User: The target is the DUF7660 domain-containing protein from Bacillales.

Target sequence: MELYGRVENIKSREDLIKFINYFRKDLQSNGAEWKNVTLADYLEAMEAWVTDMDGYYVNNNEIPPKQPSWKIIADILIASSMYE

Starting nanobody: EVQLVESGGGLVQPGGSLRLSCAASGFSFSLYHMSWVRQAPGKGLEWIGRINTDGSTNYNPSLKSLVTISRDNSKNTLYLQMNSLRAEDTATYYCATYSKYNPRGTFEYWGQGTTVTVSS

The two are predicted to dock like this:
């Protein structure tokens, strides 16, 4: 809950650093809830999610991004833990 | 175990109003986009609309003036308000959902439905 709320508010590099800290801790304390826990599975999910990612933004009433941003990096990171 | 249970269906006269509820359990309700879909007898599924995790809504344009979707995350409940009901609104009404992180928007869970009959 706190983790997912942080992603929505990422605007700066510093915000991303804080998010990654919480994301690492989430793996330690809540890793059983992650669908992709090995590096291989996580990277495979990342590739698949980035391929499909325009749909995530459209479904959330956002414009699909044309350029990377600190928030988009966090979106990719958190989605890769769950996407199959 | 994920469950979606619709309620509030029944018989209503033309021109009447009805509010349907969908009680959700077994998943993080606040991370899921919630949708209503209906099926009139002998017809295919018709999407009514979606309410996103942030409360924003998207509606089937043909139904937009007749329906309002809302959610109460504290009660894990989705609502459908229908007004000015007509005979063609007779259908089984389903709630369905997918994770905000599912970019394909394919429904992951469905309720069993509640039946609305609009008849004199």
């Amino acid at each position: 809950m706190e983790l997912y709320g942080r992603v929505e508010n990422i605007k700066s590099r510093e915000d991303l650093i804080k998010f990654i800290n919480y994301f690492r801790k989430d793996l330690q304390s809540n890793g059983a809830e992650w669908k992709n826990v090995t590096l291989a599975d996580y990277l495979e999910a990342m590739e698949a999610w980035v391929t499909d990612m325009d749909g995530y933004y459209v479904n959330n009433n956002e414009i699909p991004p044309k350029q990377p941003s600190w928030k988009i990096i966090a979106d990719i990171l958190i989605a890769s833990s769950m996407y199959e | 175990e994920v469950q979606l249970v619709e309620s509030g269906g029944g018989l209503v006269q033309p021109g009447g109003s009805l509010r349907l509820s969908c009680a959700a359990s077994g998943f993080s309700f606040s991370l899921y986009h919630m949708s209503w879909v209906r099926q009139a007898p002998g017809k295919g599924l018709e999407w009514i609309g979606r309410i996103n995790t942030d409360g924003s809504t998207n509606y089937n344009p043909s139904l937009k003036s007749l329906v309002t979707i809302s959610r109460d995350n504290s009660k894990n409940t989705l609502y459908l308000q229908m007004n000015s009901l007509r005979a063609e609104d007779t259908a089984t009404y389903y709630c369905a959902t997918y994770s905000k992180y599912n970019p394909r928007g394919t429904f992951e869970y469905w309720g069993q439905g509640t039946t609305v009959t609009v008849s004199s």

All structures and binding effects here are computed, not measured.

The first variant combines Asn52Asp, Asn58Ser and Tyr98Gln. In CDR2, Asn52 hydrogen-bonds to the backbone of target Asn59 and Asn58 grazes target Asn61, while Tyr98 in CDR3 brushes target Asn59. What happens?

Model: The combination is predicted to be harmful. No reliable pose emerges and no single swap can be blamed. The starting nanobody remains the parent sequence.

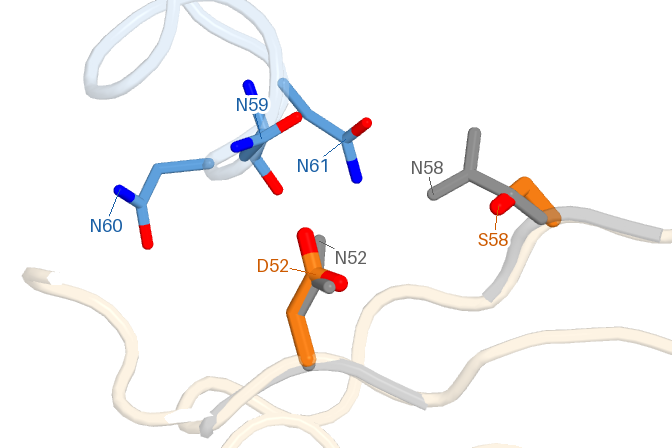
Asn52Asp and Asn58Ser are overlaid on the parent pose near target Asn59, Asn60 and Asn61, with old side chains gray, new ones orange and target residues blue. In every panel, a dashed line is a polar contact in that particular model; the description keeps to bonds found in a majority of the models.

User: What about Ser56His, Lys100Val and Gly105Tyr? Ser56 in CDR2 hydrogen-bonds to target Asn61. In CDR3, Lys100 forms a salt bridge with target Glu8, and Gly105 skims target Asn59.

Model: A large predicted loss follows, with no dependable pose. Valine cannot keep the salt bridge, though either of the other swaps could also contribute.

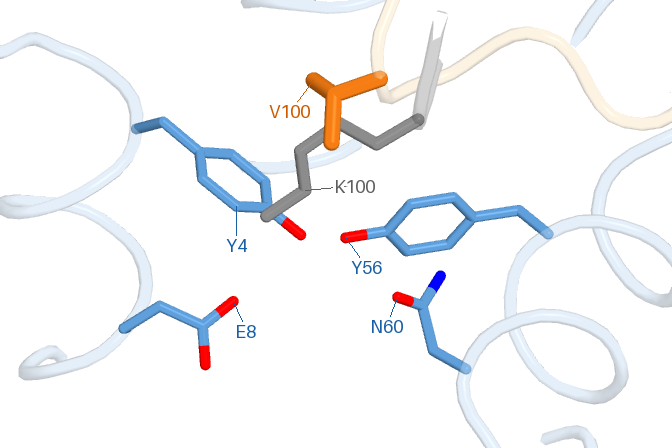
Lys100Val is shown with target Tyr4, Glu8, Tyr56 and Asn60.

User: Tyr101 in CDR3 rests against target Tyr4, Tyr56, Ile78 and Ala79, and makes a backbone hydrogen bond to target Trp49. How does Tyr101Ala fare?

Model: It is strongly disfavored by the calculation, which cannot place the binder with confidence. A methyl group probably leaves most of this hydrophobic patch uncovered.

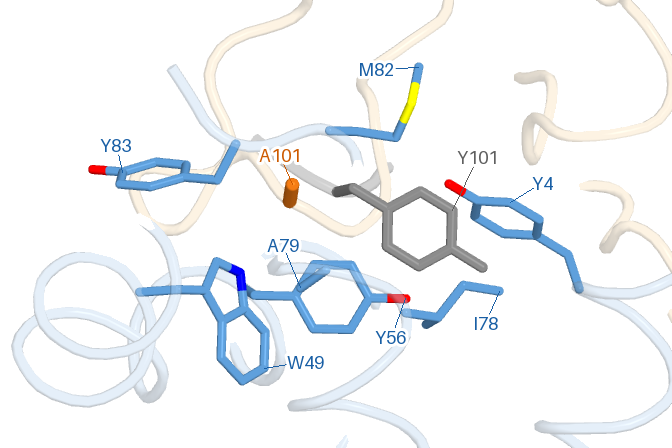
Tyr101Ala appears among target Tyr4, Trp49, Tyr56, Ile78 and Ala79.

User: And Tyr101Leu, at the same patch?

Model: It underperforms in silico, though less severely than alanine. The pose is uncertain, but leucine may supply some of the hydrophobic bulk without matching the ring's reach and flat face.

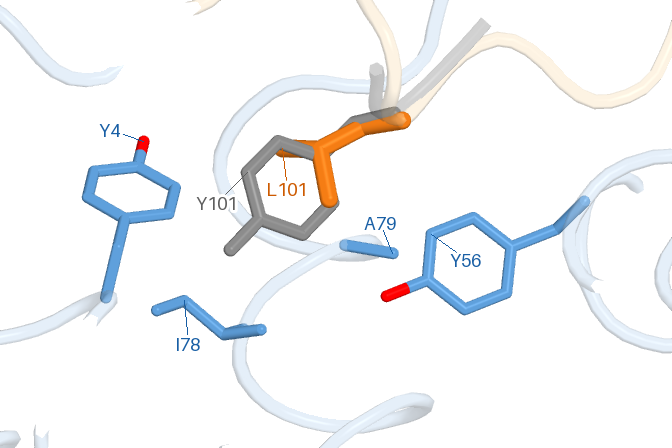
Target Tyr4, Tyr56, Ile78 and Ala79 are drawn around Tyr101Leu.

User: His33 in CDR1 hydrogen-bonds to target Asn60. What does His33Gln do?

Model: The swap is computed to be very unfavorable and yields no trustworthy pose. Glutamine can also form hydrogen bonds, so the shape of the histidine ring may be what counts.

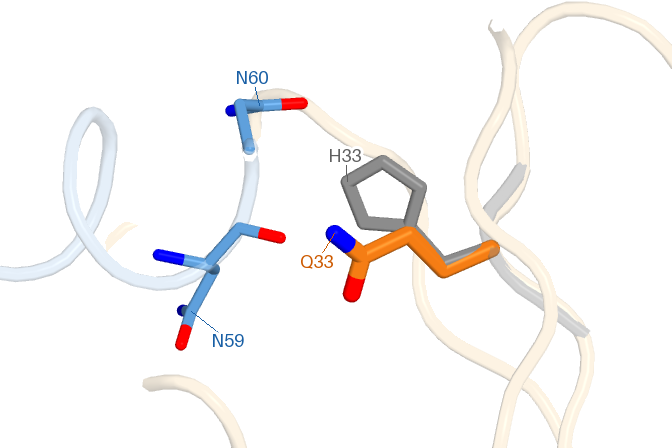
His33Gln is overlaid on the parent pose beside target Asn59 and Asn60.

User: How about Asn52Arg, replacing the CDR2 residue that bonds to the backbone of target Asn59?

Model: That is a predicted gain, and the variant becomes the parent sequence. Arg52 keeps the bond and lies against target Asn60 and Asn61, while binder Lys100 also settles against Asn60. The longer side chain seems to cover more of this asparagine-rich stretch.

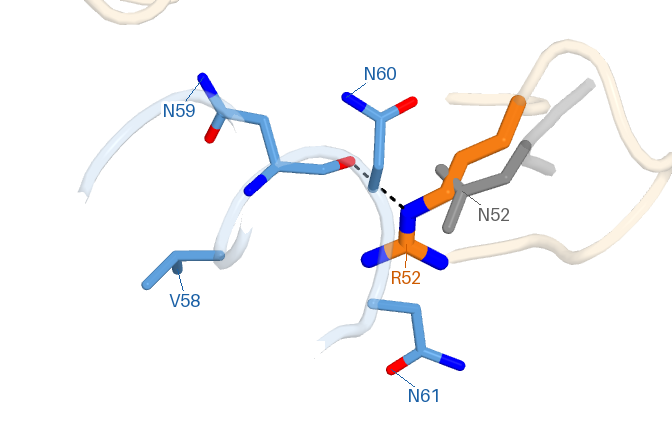
Asn52Arg is shown with target Val58, Asn59, Asn60 and Asn61.

User: With Arg52 making those contacts, what comes of Arg52His?

Model: It is computed to be unfavorable. Histidine retains the bond to the backbone of target Asn59 but gives up the packing against Asn60 and Asn61, probably because it is shorter.

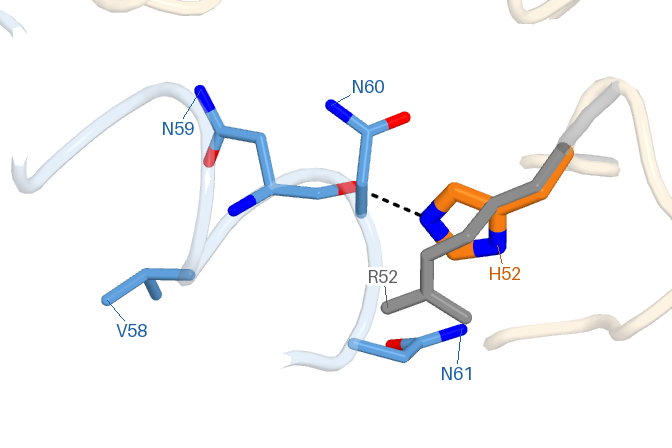
Arg52His appears beside target Val58 through Asn61.

User: Pro103 in CDR3 nestles among target Trp49, Asp52, Gly55, Tyr56 and Tyr83, with a backbone hydrogen bond to target Asn59. What about Pro103His?

Model: It is predicted to be very harmful, and no convincing complex forms. Compact proline likely both fits this site and holds the loop in shape.

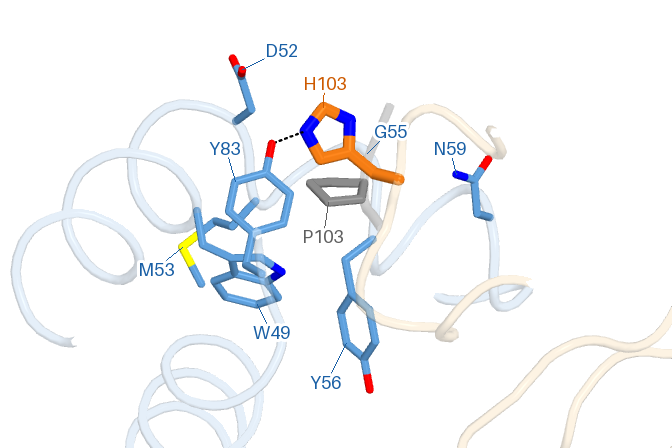
Pro103His is drawn among target Trp49, Asp52, Gly55, Tyr56 and Tyr83.

User: Its neighbor Arg104 forms a salt bridge with target Asp52. How does Arg104His compare?

Model: The calculation disfavors it. Histidine hydrogen-bonds to target Asp52 and Tyr83 and sits against the aspartate. Being mostly neutral, it probably cannot replace the charge pairing.

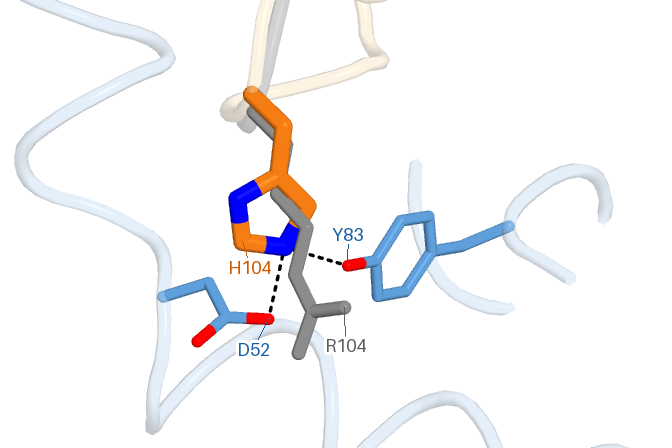
Arg104His is shown with target Asp52 and Tyr83.

User: Binder Arg52 still spans target Asn59 through Asn61. What happens with Arg52Asp?

Model: The predicted loss is large. Aspartate only grazes target Asn61, and binder Lys100 no longer rests against target Asn60. A new salt bridge from binder Glu108 to target Lys35 does not compensate. Aspartate's side chain cannot donate a hydrogen bond, so it likely suits a backbone carbonyl poorly.

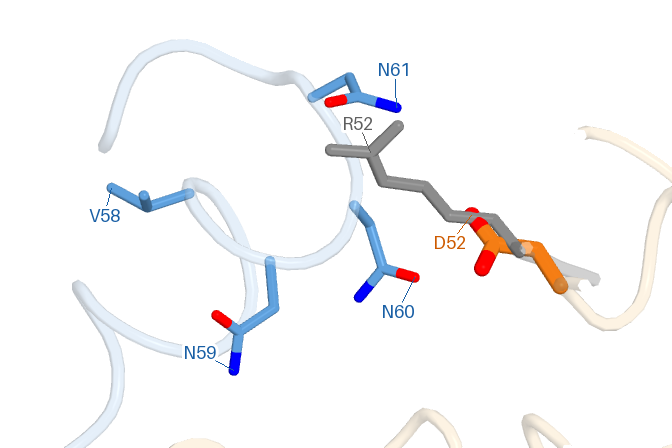
Arg52Asp appears alongside target Val58 through Asn61.

User: Asn102 in CDR3 makes a backbone hydrogen bond to target Asn59. What of Asn102Val?

Model: It underperforms badly in silico, leaving no reliable pose. The backbone contact alone does not explain this. Branched valine may resist a loop conformation that asparagine allows.

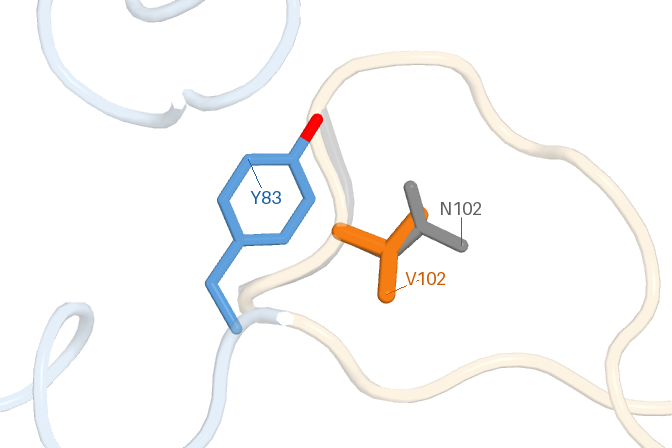
Asn102Val is drawn with target Tyr83.

User: Consider Tyr98Ala, Lys100Arg and Tyr101Ser together. Tyr98 brushes target Asn59, and Tyr101 covers the hydrophobic patch. Lys100 pairs with target Glu8 and meets target Asn60 through packing and a backbone hydrogen bond.

Model: This variant is computed to be highly unfavorable, and its placement is unresolved. Losing the Tyr101 ring would fit the earlier results, but the swaps cannot be separated here.

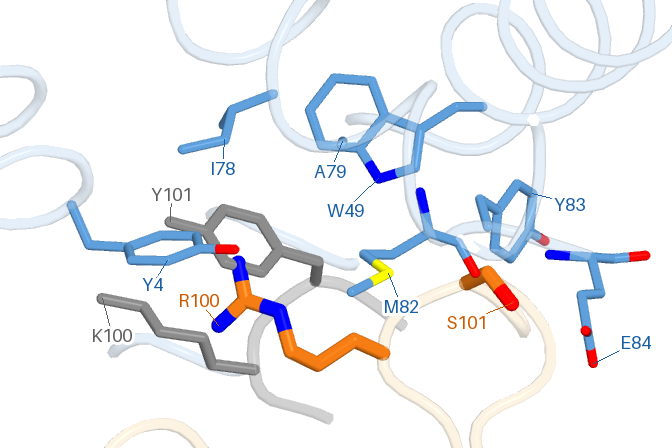
Lys100Arg and Tyr101Ser are overlaid on the parent pose, with target Tyr4, Trp49, Ile78 and Ala79.

User: What does Lys100Leu do alone, given the lysine's contacts with target Glu8 and Asn60?

Model: It brings a large predicted loss and no credible pose. Leucine offers hydrocarbon bulk without charge, which suggests that the salt bridge matters.

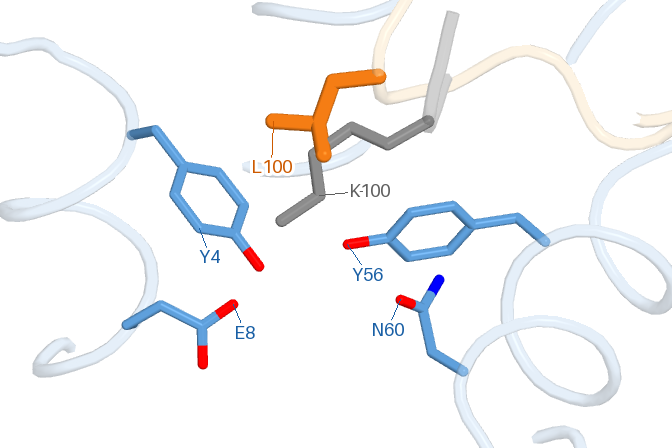
Lys100Leu is shown near target Tyr4, Glu8, Tyr56 and Asn60.

User: And Leu31Val, His33Thr and Arg104Tyr? Leu31 in CDR1 leans on target Tyr4, His33 bonds to target Asn60, and Arg104 pairs with target Asp52.

Model: Together they are strongly disfavored by the calculation, with no pose firm enough to interpret. Removing the histidine ring and the arginine charge may both contribute, and the effect of Leu31Val itself is unknown.

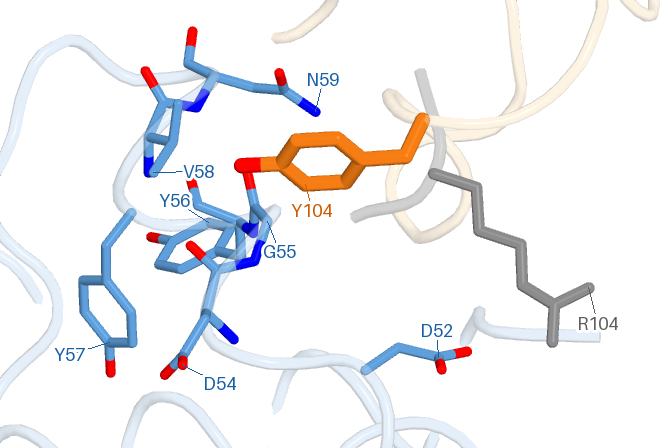
Arg104Tyr is overlaid on the parent pose near target Asp52 and Asp54 through Asn59.

User: Glu108 in CDR3 has no lasting contact with the target. How does Glu108Gln fare?

Model: It is predicted to be harmless, about level with the parent sequence, and is not carried forward. Binder His33 gains a hydrogen bond to the backbone of target Asn59. Glutamine itself makes no stable contact either, which probably explains the indifference.

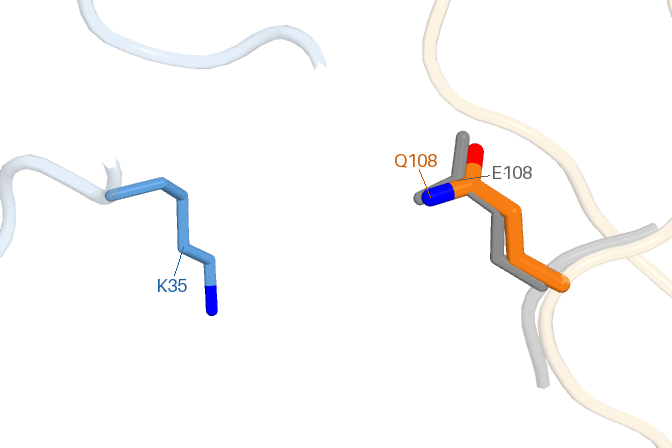
Glu108Gln is drawn with target Lys35.

User: What about Pro103Trp, where proline sits among target Trp49, Asp52, Gly55, Tyr56 and Tyr83?

Model: It is computed to be very unfavorable. Tryptophan rests only against target Gly55 and Tyr56, and the binder shifts. Its Tyr101 picks up target Met82, but His33 loses its bond to target Asn60, and Arg52 loses its bond to target Asn59 and its packing against Asn61. As with histidine, the ring seems too large for the site.

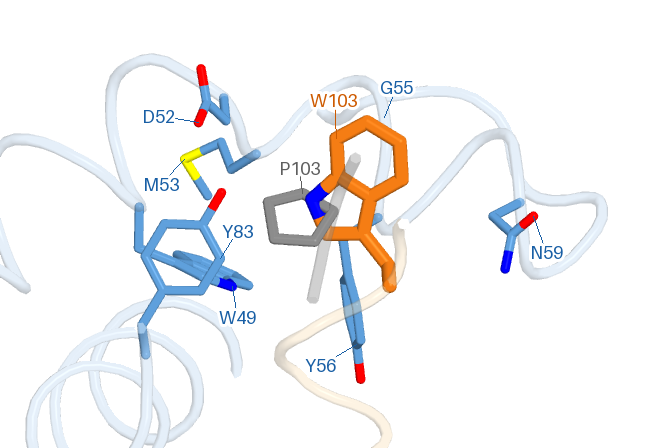
Pro103Trp appears among target Trp49, Asp52, Gly55, Tyr56 and Tyr83.

User: Take Arg50Lys, Arg52Asn and Asp54Gly, all in CDR2. Arg50 now only skims target Asn59, Arg52 spans target Asn59 through Asn61, and binder Asp54 has no persistent contact. What results?

Model: The variant outperforms the parent sequence in silico, and all three swaps are kept. Lys50 hydrogen-bonds to the backbone of target Asn59, while the restored Asn52 only brushes that stretch. Binder Asn58 gains a bond to target Asn61, Tyr98 settles against target Asn59, and Lys100 against target Tyr56. His33 and Lys100 lose their contacts with target Asn60.

Lys50 may take over the bonding role of Arg52, and glycine may let the loop adjust, but no swap can be credited alone.

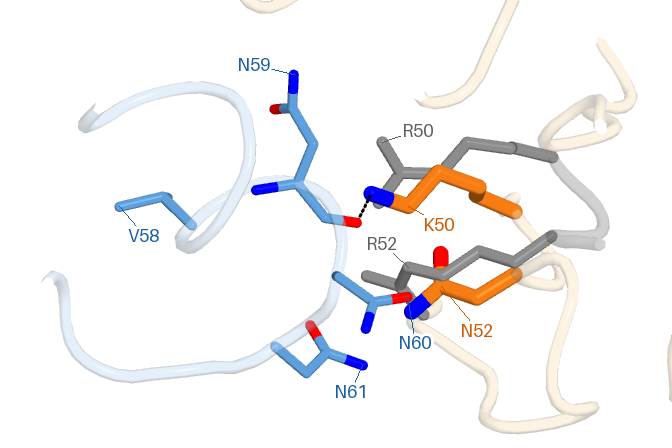
Arg52Asn and Arg50Lys are shown with target Val58 through Asn61.

User: Which design is best overall?

Model: That last variant, which differs from the start only by Arg50Lys and Asp54Gly. It is a large predicted gain over the starting nanobody, with moderate confidence in the modelled interface.

Final sequence: EVQLVESGGGLVQPGGSLRLSCAASGFSFSLYHMSWVRQAPGKGLEWIGKINTGGSTNYNPSLKSLVTISRDNSKNTLYLQMNSLRAEDTATYYCATYSKYNPRGTFEYWGQGTTVTVSS

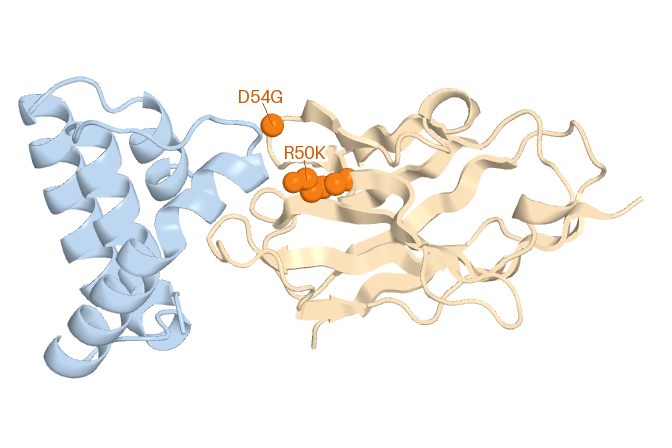
The whole final complex has the target pale blue and the binder pale orange, with side chains that differ from the start as orange spheres.

User: What does this target want from a binder?

Model: The predictions favor an interface carried by CDR3. They prefer aromatic Tyr101 on the patch of target Tyr4, Tyr56, Ile78 and Ala79, followed by Asn102 and a compact Pro103 beside target Trp49 and Gly55. Positive charges flank this core, with Lys100 facing target Glu8 and Arg104 facing target Asp52.

Along target Asn59 through Asn61, they favor binder His33 and hydrogen-bond donors in CDR2, either Arg52 or, better, Lys50 together with Asn52 and Gly54. In the binder, they argue against shrinking Tyr101, putting valine at 102 or bulky rings at 103, removing the charge at 100 or 104, and placing aspartate at 52.